Antibody replacements against a PRC-barrel protein

The target is a PRC-barrel domain-containing protein from Pseudonocardiales.

Target sequence: MLFSEARRRDVVSTDTATRVARVDGFVVAAGPARVVLLRLGKVAGEGSLLSWEDLEGFGPDAATIADVSVIRTPHDEMEKRADSRELEIMGKRVITERGDELGNITDVDFDLDTGAVTTFLTRKEAIAADRLIGHGRYAVVVST

Starting antibody Fv, numbered sequentially along each chain: VH: QITLKESGPTLVKPTQTLTLTCTFSGFSLETDGMGASWIRQPPGKALEWLASIGSFNIKDYNPSLKSRLTVTKDTSKNQVVLTMTNMDPVDTATYYCARGNGGLLKYWGQGTLVTVSS VL: DIQMTQSPSSLSTSVGDRVTITCRASQDIDDYLAWYQQKPGKAPKLLIYDAKWLRSGVASRFSGSGSGTDFTFTISSLQPEDVATYFCQQLESDLATFGQGTKLEIK

Predicted complex (target, then binder):
């Protein structure tokens, strides 16, 4: 599943059977490459962040949660950076440890069941996500 | 390949109720759960969103038309149905069904022209 | 309700020219904007989502930019097959609102 296809999916609370948010963005962590946080838009209540492990499921049509209490405000510096989109990798430069530029990320392929990230896409090439070392404000760094 | 096709009457008299059906091919509403949006376009005019139905039968309606619209989903027939009451000549338009996340319309039917004529 | 004002309403230009179309939202819509191409007698075709991302299979001469209230759609070098009406769509609210369209013609 591509991030571009998973973005804007409804977040449905199963306790009320109502739409409570939409998926706006994804935070990827290294070791292994995986989705760890969802950044949410159009949140009906408070908060903007959802941990991957707090999902009941991420289906082809909607992401589900048990109730809105799992949607939270940022409580540390990493989550503040996630909430400000600093940790989102779409559009970032990909560089190798040696400083070679591989292009800018145009999409990301991941497993909806596990959150495992498999591939970073650029206009030039597909980059295996197991090469991911880390990322920050300016770039995504991959092994050679 | 995912396709959508609109079906229903092409000519309706004023005050009658219009029923349009969107039939999906290339996936199953039973397993996917996601529905569709209905959009119309009067000749030479802008697109106007009418209604959407999605996961868990969550429905959204254009507030200016809400009292006239009903959208439903029949997963056994792989169909989404729009009903619009009290048709008027100003409702003459091409009616589209379309599909995508959060109102982003990636897949469109060919459209069906509905003429409302006294 | 979010109003989308698109300009110009029509544009006539030459093959190879750079084309610019704008949309302005009545309130901040972040990057929740899409661009569609509609050829006569056909359904709209999604070109750009989230203000700047090209849909797979869309030619690289098409681009989008902007956030907040002001958005720009660009064709870097107009081709004959680009003759169409172009629409923006806001996705911030559940009331998916379209711009009134820009009819693009070749001189």
């Amino acid at each position: 599943m591509l991030f571009s296809e998973a973005r804007r999916r409804d977040v449905v609370s199963t306790d009320t059977a109502t739409r409570v948010a939409r998926v706006d963005g994804f935070v990827v962590a290294a070791g292994p490459a995986r989705v760890v946080l969802l950044r949410l838009g159009k949140v009906a209540g408070e908060g903007s962040l959802l941990s991957w492990e707090d999902l009941e499921g991420f289906g082809p049509d909607a992401a589900t949660i048990a109730d809105v209490s799992v949607i939270r405000t940022p409580h540390d510096e990493m989550e503040k950076r996630a909430d400000s989109r600093e940790l989102e990798i779409m559009g970032k430069r990909v560089i190798t440890e040696r400083g070679d530029e591989l292009g800018n990320i145009t999409d990301v392929d991941f497993d909806l069941d596990t959150g495992a990230v498999t591939t970073f896409l650029t206009r030039k090439e597909a980059i295996a996500a197991d090469r991911l070392i880390g990322h920050g404000r300016y770039a995504v760094v991959v092994s050679t | 390949q995912i396709t959508l096709k609109e079906s229903g009457p092409t000519l309706v008299k004023p005050t009658q109720t219009l029923t349009l059906t969107c039939t999906f091919s290339g996936f199953s509403l039973e397993t996917d759960g996601m529905g569709a949006s209905w959009i119309r376009q009067p000749p030479g005019k802008a697109l106007e969103w009418l209604a959407s139905i999605g996961s868990f039968n969550i429905k959204d309606y254009n507030p200016s038309l809400k009292s006239r619209l009903t959208v439903t989903k029949d997963t056994s027939k792989n169909q989404v149905v729009l009903t619009m009451t009290n048709m008027d000549p100003v409702d003459t338009a091409t009616y589209y069904c379309a599909r995508g996340n959060g109102g982003l319309l990636k897949y469109w039917g060919q459209g069906t022209l509905v003429t409302v004529s006294s | 309700d979010i109003q989308m004002t698109q300009s110009p309403s029509s544009l006539s230009t030459s093959v190879g020219d750079r084309v610019t179309i704008t949309c302005r939202a009545s309130q901040d819509i972040d990057d929740y904007l899409a661009w569609y191409q509609q050829k006569p007698g056909k359904a709209p075709k999604l070109l750009i989502y989230d203000a700047k991302w090209l849909r797979s299979g869309v030619a690289s001469r098409f681009s989008g930019s902007g956030s907040g209230t002001d958005f720009t759609f660009t064709i870097s070098s107009l081709q004959p097959e680009d003759v169409a009406t172009y629409f923006c769509q806001q996705l911030e609210s559940d009331l998916a609102t379209f711009g009134q369209g820009t009819k693009l013609e070749i001189k």

All structures and outcomes here are computed predictions, not measurements.

Q: In the starting design, our baseline, heavy-chain Ile58 rests against target Val12, Thr18 and Arg19, while light-chain Asp31 forms salt bridges with target Arg7 and Arg85. What if we change isoleucine 58 to valine and aspartate 31 to lysine?

A: The mutant scores below the baseline, which stays. It cannot be placed reliably on the target, so repulsion between lysine and the arginines is only a guess.

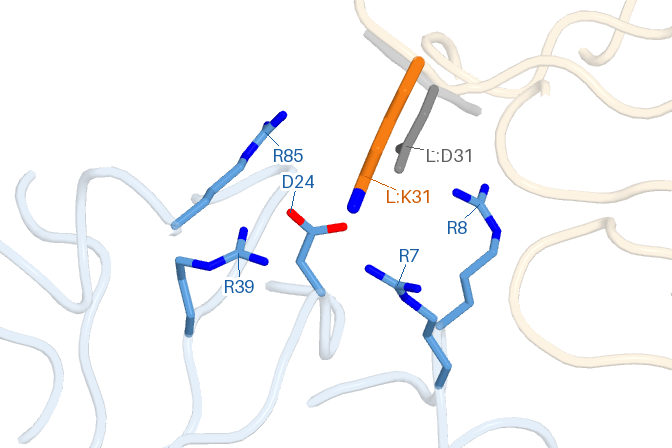
Light-chain aspartate 31 (gray) to lysine (orange), with target residues including Arg7 and Arg85 in blue. These views use one predicted model apiece and draw its polar contacts as dashes; only those that persist from model to model count as bonds in the text.

Q: Heavy-chain Ser55 grazes target Asp61 and Ala62, and light-chain Asp50 pairs with target Arg7 and Arg8. What about serine 55 to threonine with aspartate 50 to leucine?

A: The pair is predicted to be harmless, but no better, and is not kept. Threonine sits much as serine did, and leucine leans on target Ser4 and Arg7. New light-chain contacts with target Arg22 may offset the lost salt bridges.

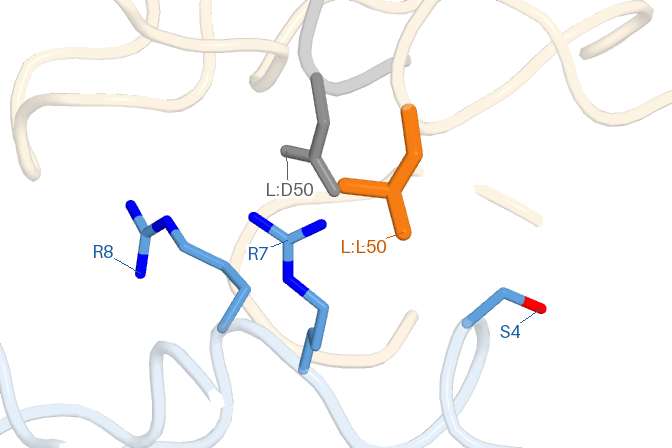
Light-chain aspartate 50 to leucine, beside target Ser4, Arg7 and Arg8.

Q: Light-chain Trp53 covers target Met90, Gly91 and Thr106. What happens with tryptophan 53 to phenylalanine, plus the arginine-paired light-chain aspartate 31 to serine?

A: A predicted gain makes this the new baseline. Phenylalanine retains target Met90, while serine only brushes target Arg85. The thinner contacts do not explain the improvement.

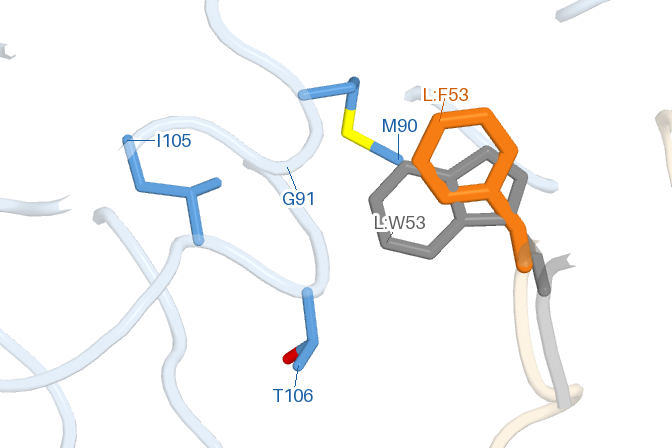
Light-chain tryptophan 53 to phenylalanine, near target Met90, Gly91 and Thr106.

Q: Light-chain Ser31 hardly reaches target Arg85, and light-chain Arg55 has no lasting target contact. How do serine 31 to aspartate and arginine 55 to glutamine fare?

A: The mutant is more likely to bind, by the model, and both replacements carry forward. Asp31 regains its bridges to target Arg7 and Arg85, and light-chain Tyr32 settles against target Arg7 and Arg8. Either replacement could help by making the antibody less positive toward this arginine-rich surface.

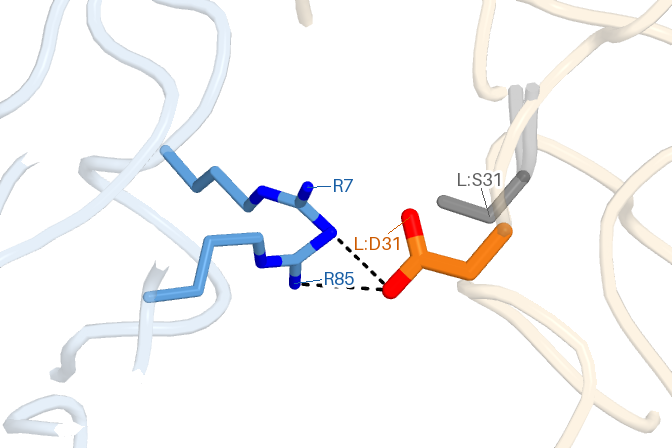
Light-chain serine 31 to aspartate, with target Arg7 and Arg85.

Q: Heavy-chain Asp32 skims target Pro60. Suppose we change that aspartate 32 to isoleucine, and the newly bridged light-chain aspartate 31 to tyrosine?

A: The predicted effect is negative. Tyr31 hydrogen-bonds to target Arg39 and lies against Arg85, but light-chain Tyr32 lets go of target Arg7 and Arg8. Losing charge pairing may contribute.

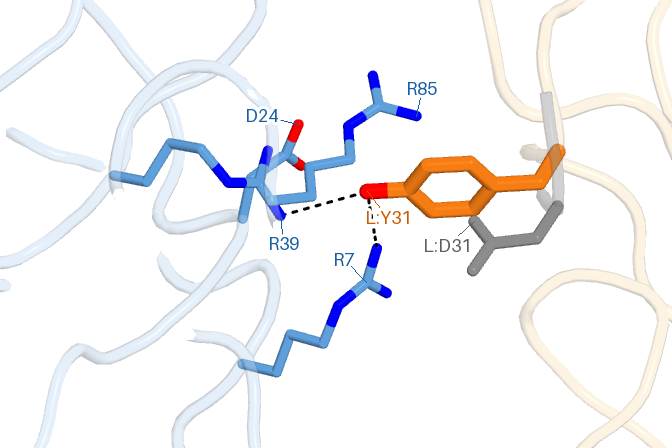
Light-chain aspartate 31 to tyrosine, among target Arg7, Arg39 and Arg85.

Q: Light-chain Asp50 bridges target Arg7 and Arg8. What does aspartate 50 to tyrosine do alone?

A: It scores below the baseline. The ring contacts those arginines and hydrogen-bonds to the Arg7 backbone, but the salt bridges vanish. Since leucine was tolerated in a paired mutant, ring bulk may matter beyond the lost charge.

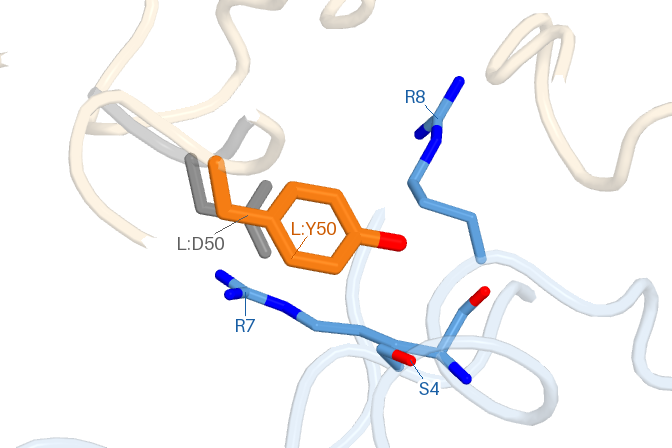
Light-chain aspartate 50 to tyrosine, beside target Ser4, Arg7 and Arg8.

Q: Light-chain Tyr49, in the framework, touches target Ser4, and light-chain Phe53 covers target Met90 and Gly91. What follows from tyrosine 49 to valine with phenylalanine 53 to leucine?

A: This is a predicted loss. Valine makes no steady contact, and leucine keeps only target Met90. The aromatic rings probably offer useful reach, though their contributions cannot be separated.

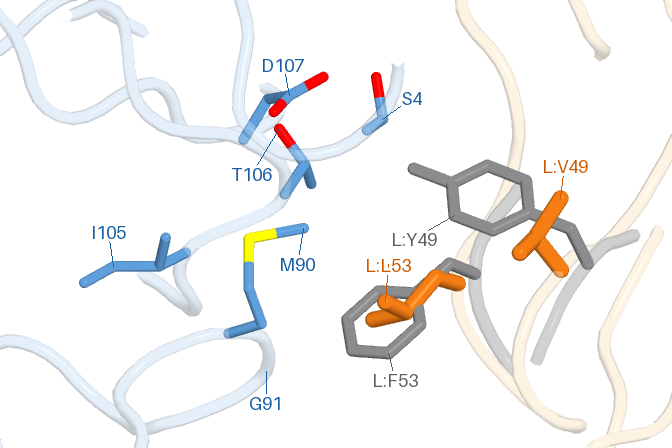
Light-chain phenylalanine 53 to leucine and tyrosine 49 to valine, near target Ser4, Met90 and Gly91.

Q: Light-chain Tyr32 engages target Arg7, Arg8 and Asp24, next to the salt bridges of light-chain Asp31. What about aspartate 31 to glutamine with tyrosine 32 to lysine?

A: The mutant is far less likely to bind, by the model. Lysine pairs with target Asp24, while glutamine finds no stable partner. The new bridge apparently cannot replace the lost hold on the arginines.

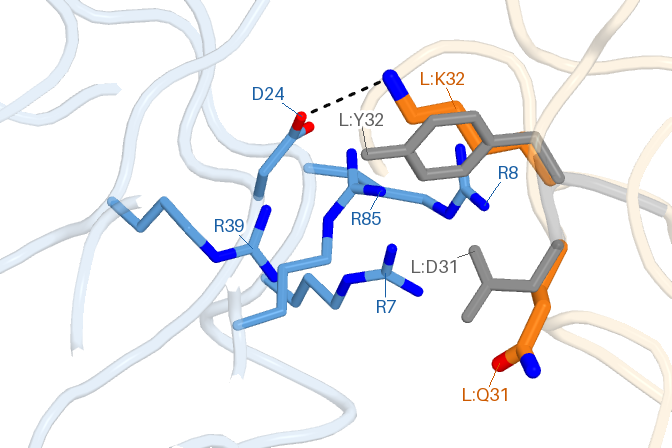
Light-chain tyrosine 32 to lysine and aspartate 31 to glutamine, with target Arg7, Arg8, Asp24 and Arg85.

Q: Heavy-chain Phe56 sits on target Val12 and Thr64, its backbone bonded to Asp61, and heavy-chain Asp60 bridges target Arg19. How do phenylalanine 56 to tryptophan and aspartate 60 to glutamate compare?

A: Together they are predicted to be harmful. Glutamate keeps the bridge, and tryptophan spreads onto target Thr14 and Ala17 but loses the backbone bond. Larger side chains may shift the loop unfavorably.

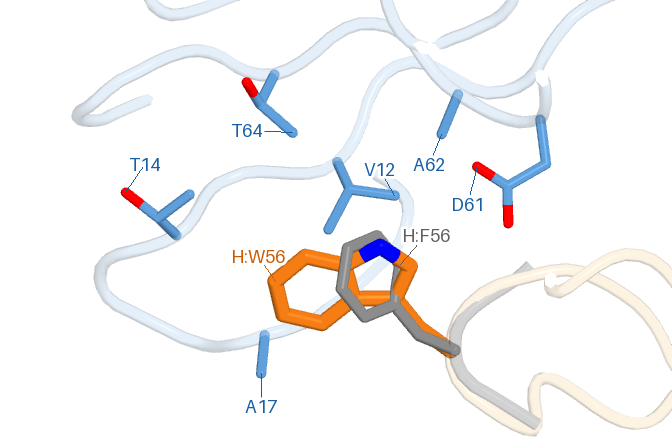
Heavy-chain phenylalanine 56 to tryptophan, near target Val12, Thr14, Ala17 and Thr64.

Q: Heavy-chain Met34 hydrogen-bonds through its backbone to target Asp61, and light-chain Asp50 pairs with target Arg7 and Arg8. What if we change methionine 34 to tryptophan and aspartate 50 to tryptophan?

A: The predicted effect is negative. Trp34 scarcely meets target Asp61, while Trp50 lies against target Ser4, Arg7 and Arg8 and bonds to the Ser4 backbone. As with tyrosine, a bulky ring may fit position 50 poorly.

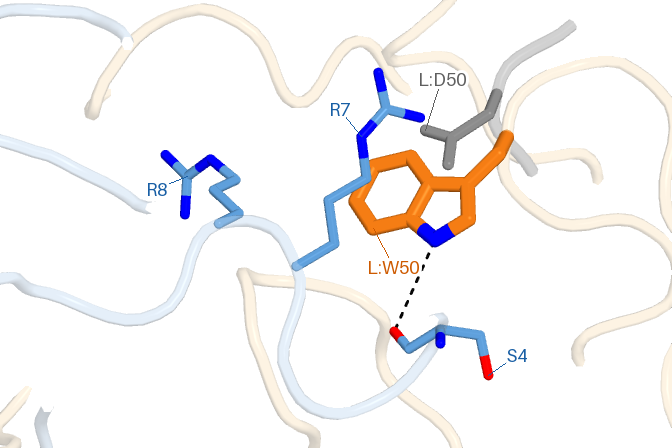
Light-chain aspartate 50 to tryptophan, beside target Ser4, Arg7 and Arg8.

Q: Heavy-chain Ser55 now hydrogen-bonds to target Asp10 and the Asp61 backbone, and heavy-chain Gly102 grazes target Arg8. What comes of serine 55 to tyrosine with glycine 102 to aspartate?

A: The predicted loss is large, and no trustworthy arrangement of the complex emerges. Either position may lack room for a bigger residue, but there are no contacts to confirm that.

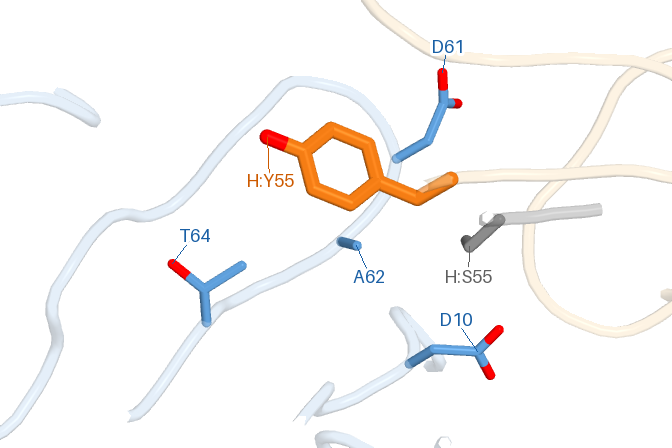
Heavy-chain serine 55 to tyrosine, near target Asp10 and Asp61.

Q: Take heavy-chain Met34 again, with its backbone bond to target Asp61. What does methionine 34 to histidine do?

A: It scores below the baseline. Histidine only skims target Arg9, Pro60 and Asp61, and the bond disappears, as it did with tryptophan. Methionine may help position the backbone.

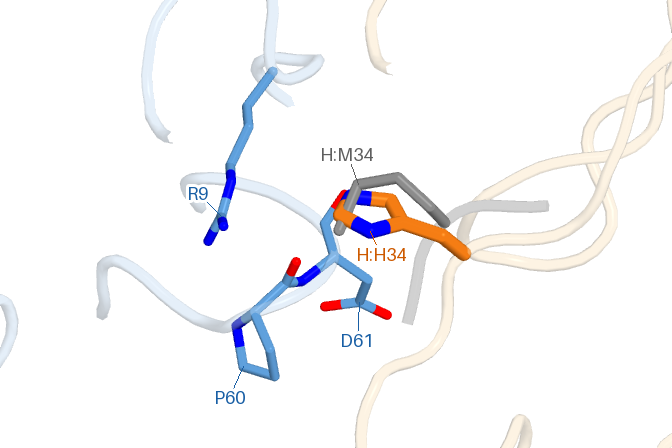
Heavy-chain methionine 34 to histidine, with target Arg9, Pro60 and Asp61.

Q: Light-chain Asp30 forms a salt bridge with target Arg85. What should we expect from aspartate 30 to asparagine?

A: The predicted gain is large, and the mutant becomes the baseline. Asparagine hardly contacts Arg85, but light-chain Tyr32 gains a hydrogen bond to target Arg22, and light-chain Phe53 reaches target Thr106. A neutral residue of similar size may let the light chain settle better, outweighing the lost bridge.

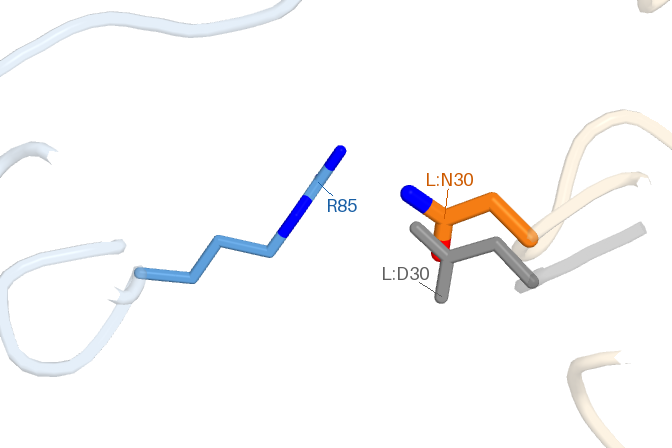
Light-chain aspartate 30 to asparagine, beside target Arg85.

Q: Heavy-chain Asn101, in CDR-H3, hydrogen-bonds to the backbone of target Glu5 and rests on Arg9. How does asparagine 101 to tyrosine fare?

A: It scores far below the baseline. Tyrosine keeps the Arg9 contact without the backbone bond, and light-chain Tyr32 loses its bond to target Arg22. The short amide probably has a bonding geometry that the ring cannot copy.

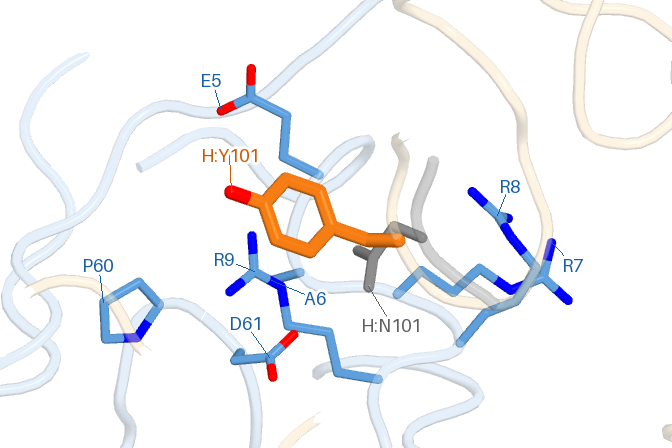
Heavy-chain asparagine 101 to tyrosine, near target Glu5, Arg8 and Arg9.

Q: Light-chain Asp31 now bridges target Arg7, and light-chain Phe53 covers target Met90, Gly91 and Thr106. What about aspartate 31 to tyrosine with phenylalanine 53 to glutamine?

A: The pair is predicted to be very harmful. Tyrosine engages target Arg85 instead, and glutamine only brushes Met90 and Gly91. Losing the salt bridge and the nonpolar cover may both count.

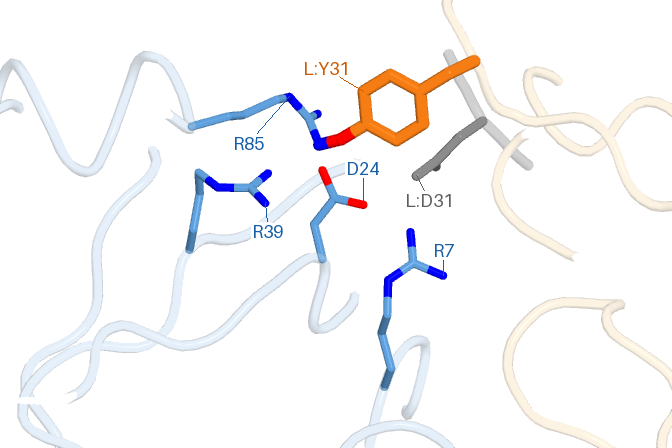
Light-chain aspartate 31 to tyrosine, with target Arg7, Arg39 and Arg85.

Q: With light-chain Asp31 paired to target Arg7, what does aspartate 31 to arginine do by itself?

A: Binding becomes far less likely, by the model. The new arginine bridges to target Glu88 but sits close to target Arg7, Arg39 and Arg85, and light-chain Tyr32 loses hydrogen bonds. Charge repulsion is the likely cause.

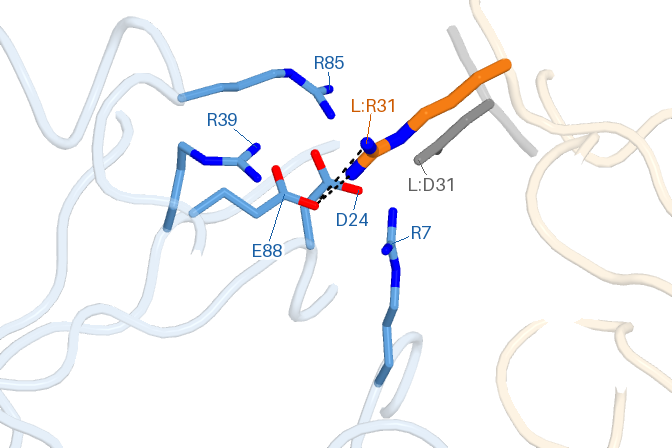
Light-chain aspartate 31 to arginine, among target Arg7, Arg39, Arg85 and Glu88.

Q: Light-chain Tyr32 contacts target Arg7, Arg8, Arg22 and Asp24, and the backbone of light-chain Leu91 bonds to target Arg22. What happens with tyrosine 32 to isoleucine and leucine 91 to phenylalanine?

A: The predicted effect is strongly negative. Isoleucine merely grazes target Arg7, and Phe91 leans on target Arg8 without the Arg22 bond. Removing tyrosine's ring and hydroxyl plausibly costs much, though neither replacement is tested alone.

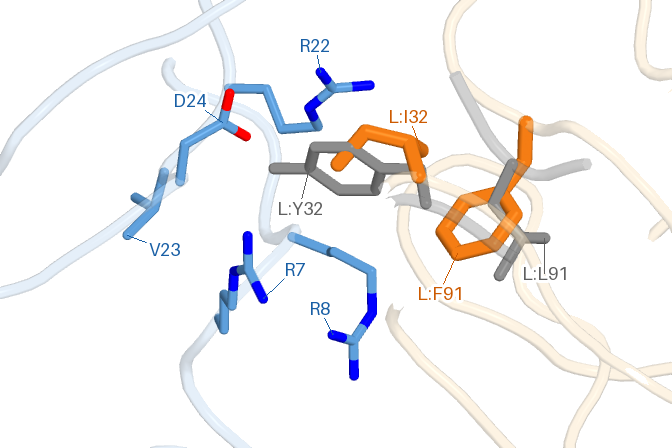
Light-chain tyrosine 32 to isoleucine and leucine 91 to phenylalanine, near target Arg7, Arg8, Arg22 and Asp24.

The best design overall scores far above the start and has a confidently predicted interface. It carries three light-chain replacements: aspartate 30 to asparagine, tryptophan 53 to phenylalanine and arginine 55 to glutamine.

Final sequence: VH: QITLKESGPTLVKPTQTLTLTCTFSGFSLETDGMGASWIRQPPGKALEWLASIGSFNIKDYNPSLKSRLTVTKDTSKNQVVLTMTNMDPVDTATYYCARGNGGLLKYWGQGTLVTVSS VL: DIQMTQSPSSLSTSVGDRVTITCRASQDINDYLAWYQQKPGKAPKLLIYDAKFLQSGVASRFSGSGSGTDFTFTISSLQPEDVATYFCQQLESDLATFGQGTKLEIK

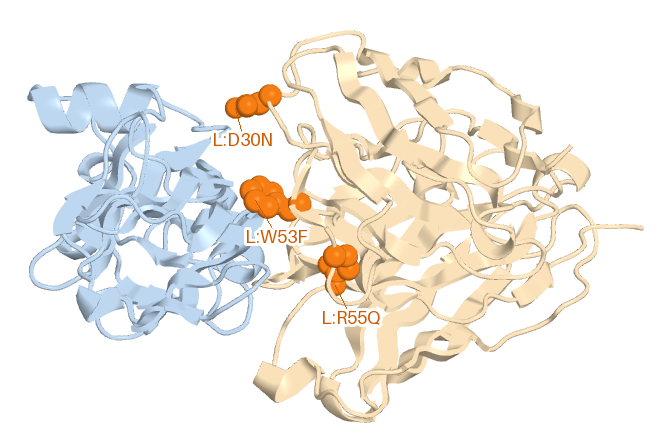
The final complex, with the target pale blue, the antibody pale orange and side chains that differ from the start as orange spheres.

The predictions favor meeting this target's arginines with well-placed acids: light-chain Asp31 and Asp50 at target Arg7, with Asp50 also reaching Arg8, light-chain Glu92 at target Arg22, and light-chain Asp94 and heavy-chain Asp60 at target Arg19. Not every salt bridge helps, since light-chain position 30 does much better as neutral asparagine.

They also favor tyrosine at light-chain 32 amid the arginines, aromatic rings at light-chain 49 and 53, phenylalanine at heavy-chain 56 over target Val12, and a compact amide at heavy-chain 101 for the target's backbone. They disfavor positive charge at light-chain 31, bulky rings at light-chain 50 or heavy-chain 34, and enlarging heavy-chain Ser55 and Gly102 together.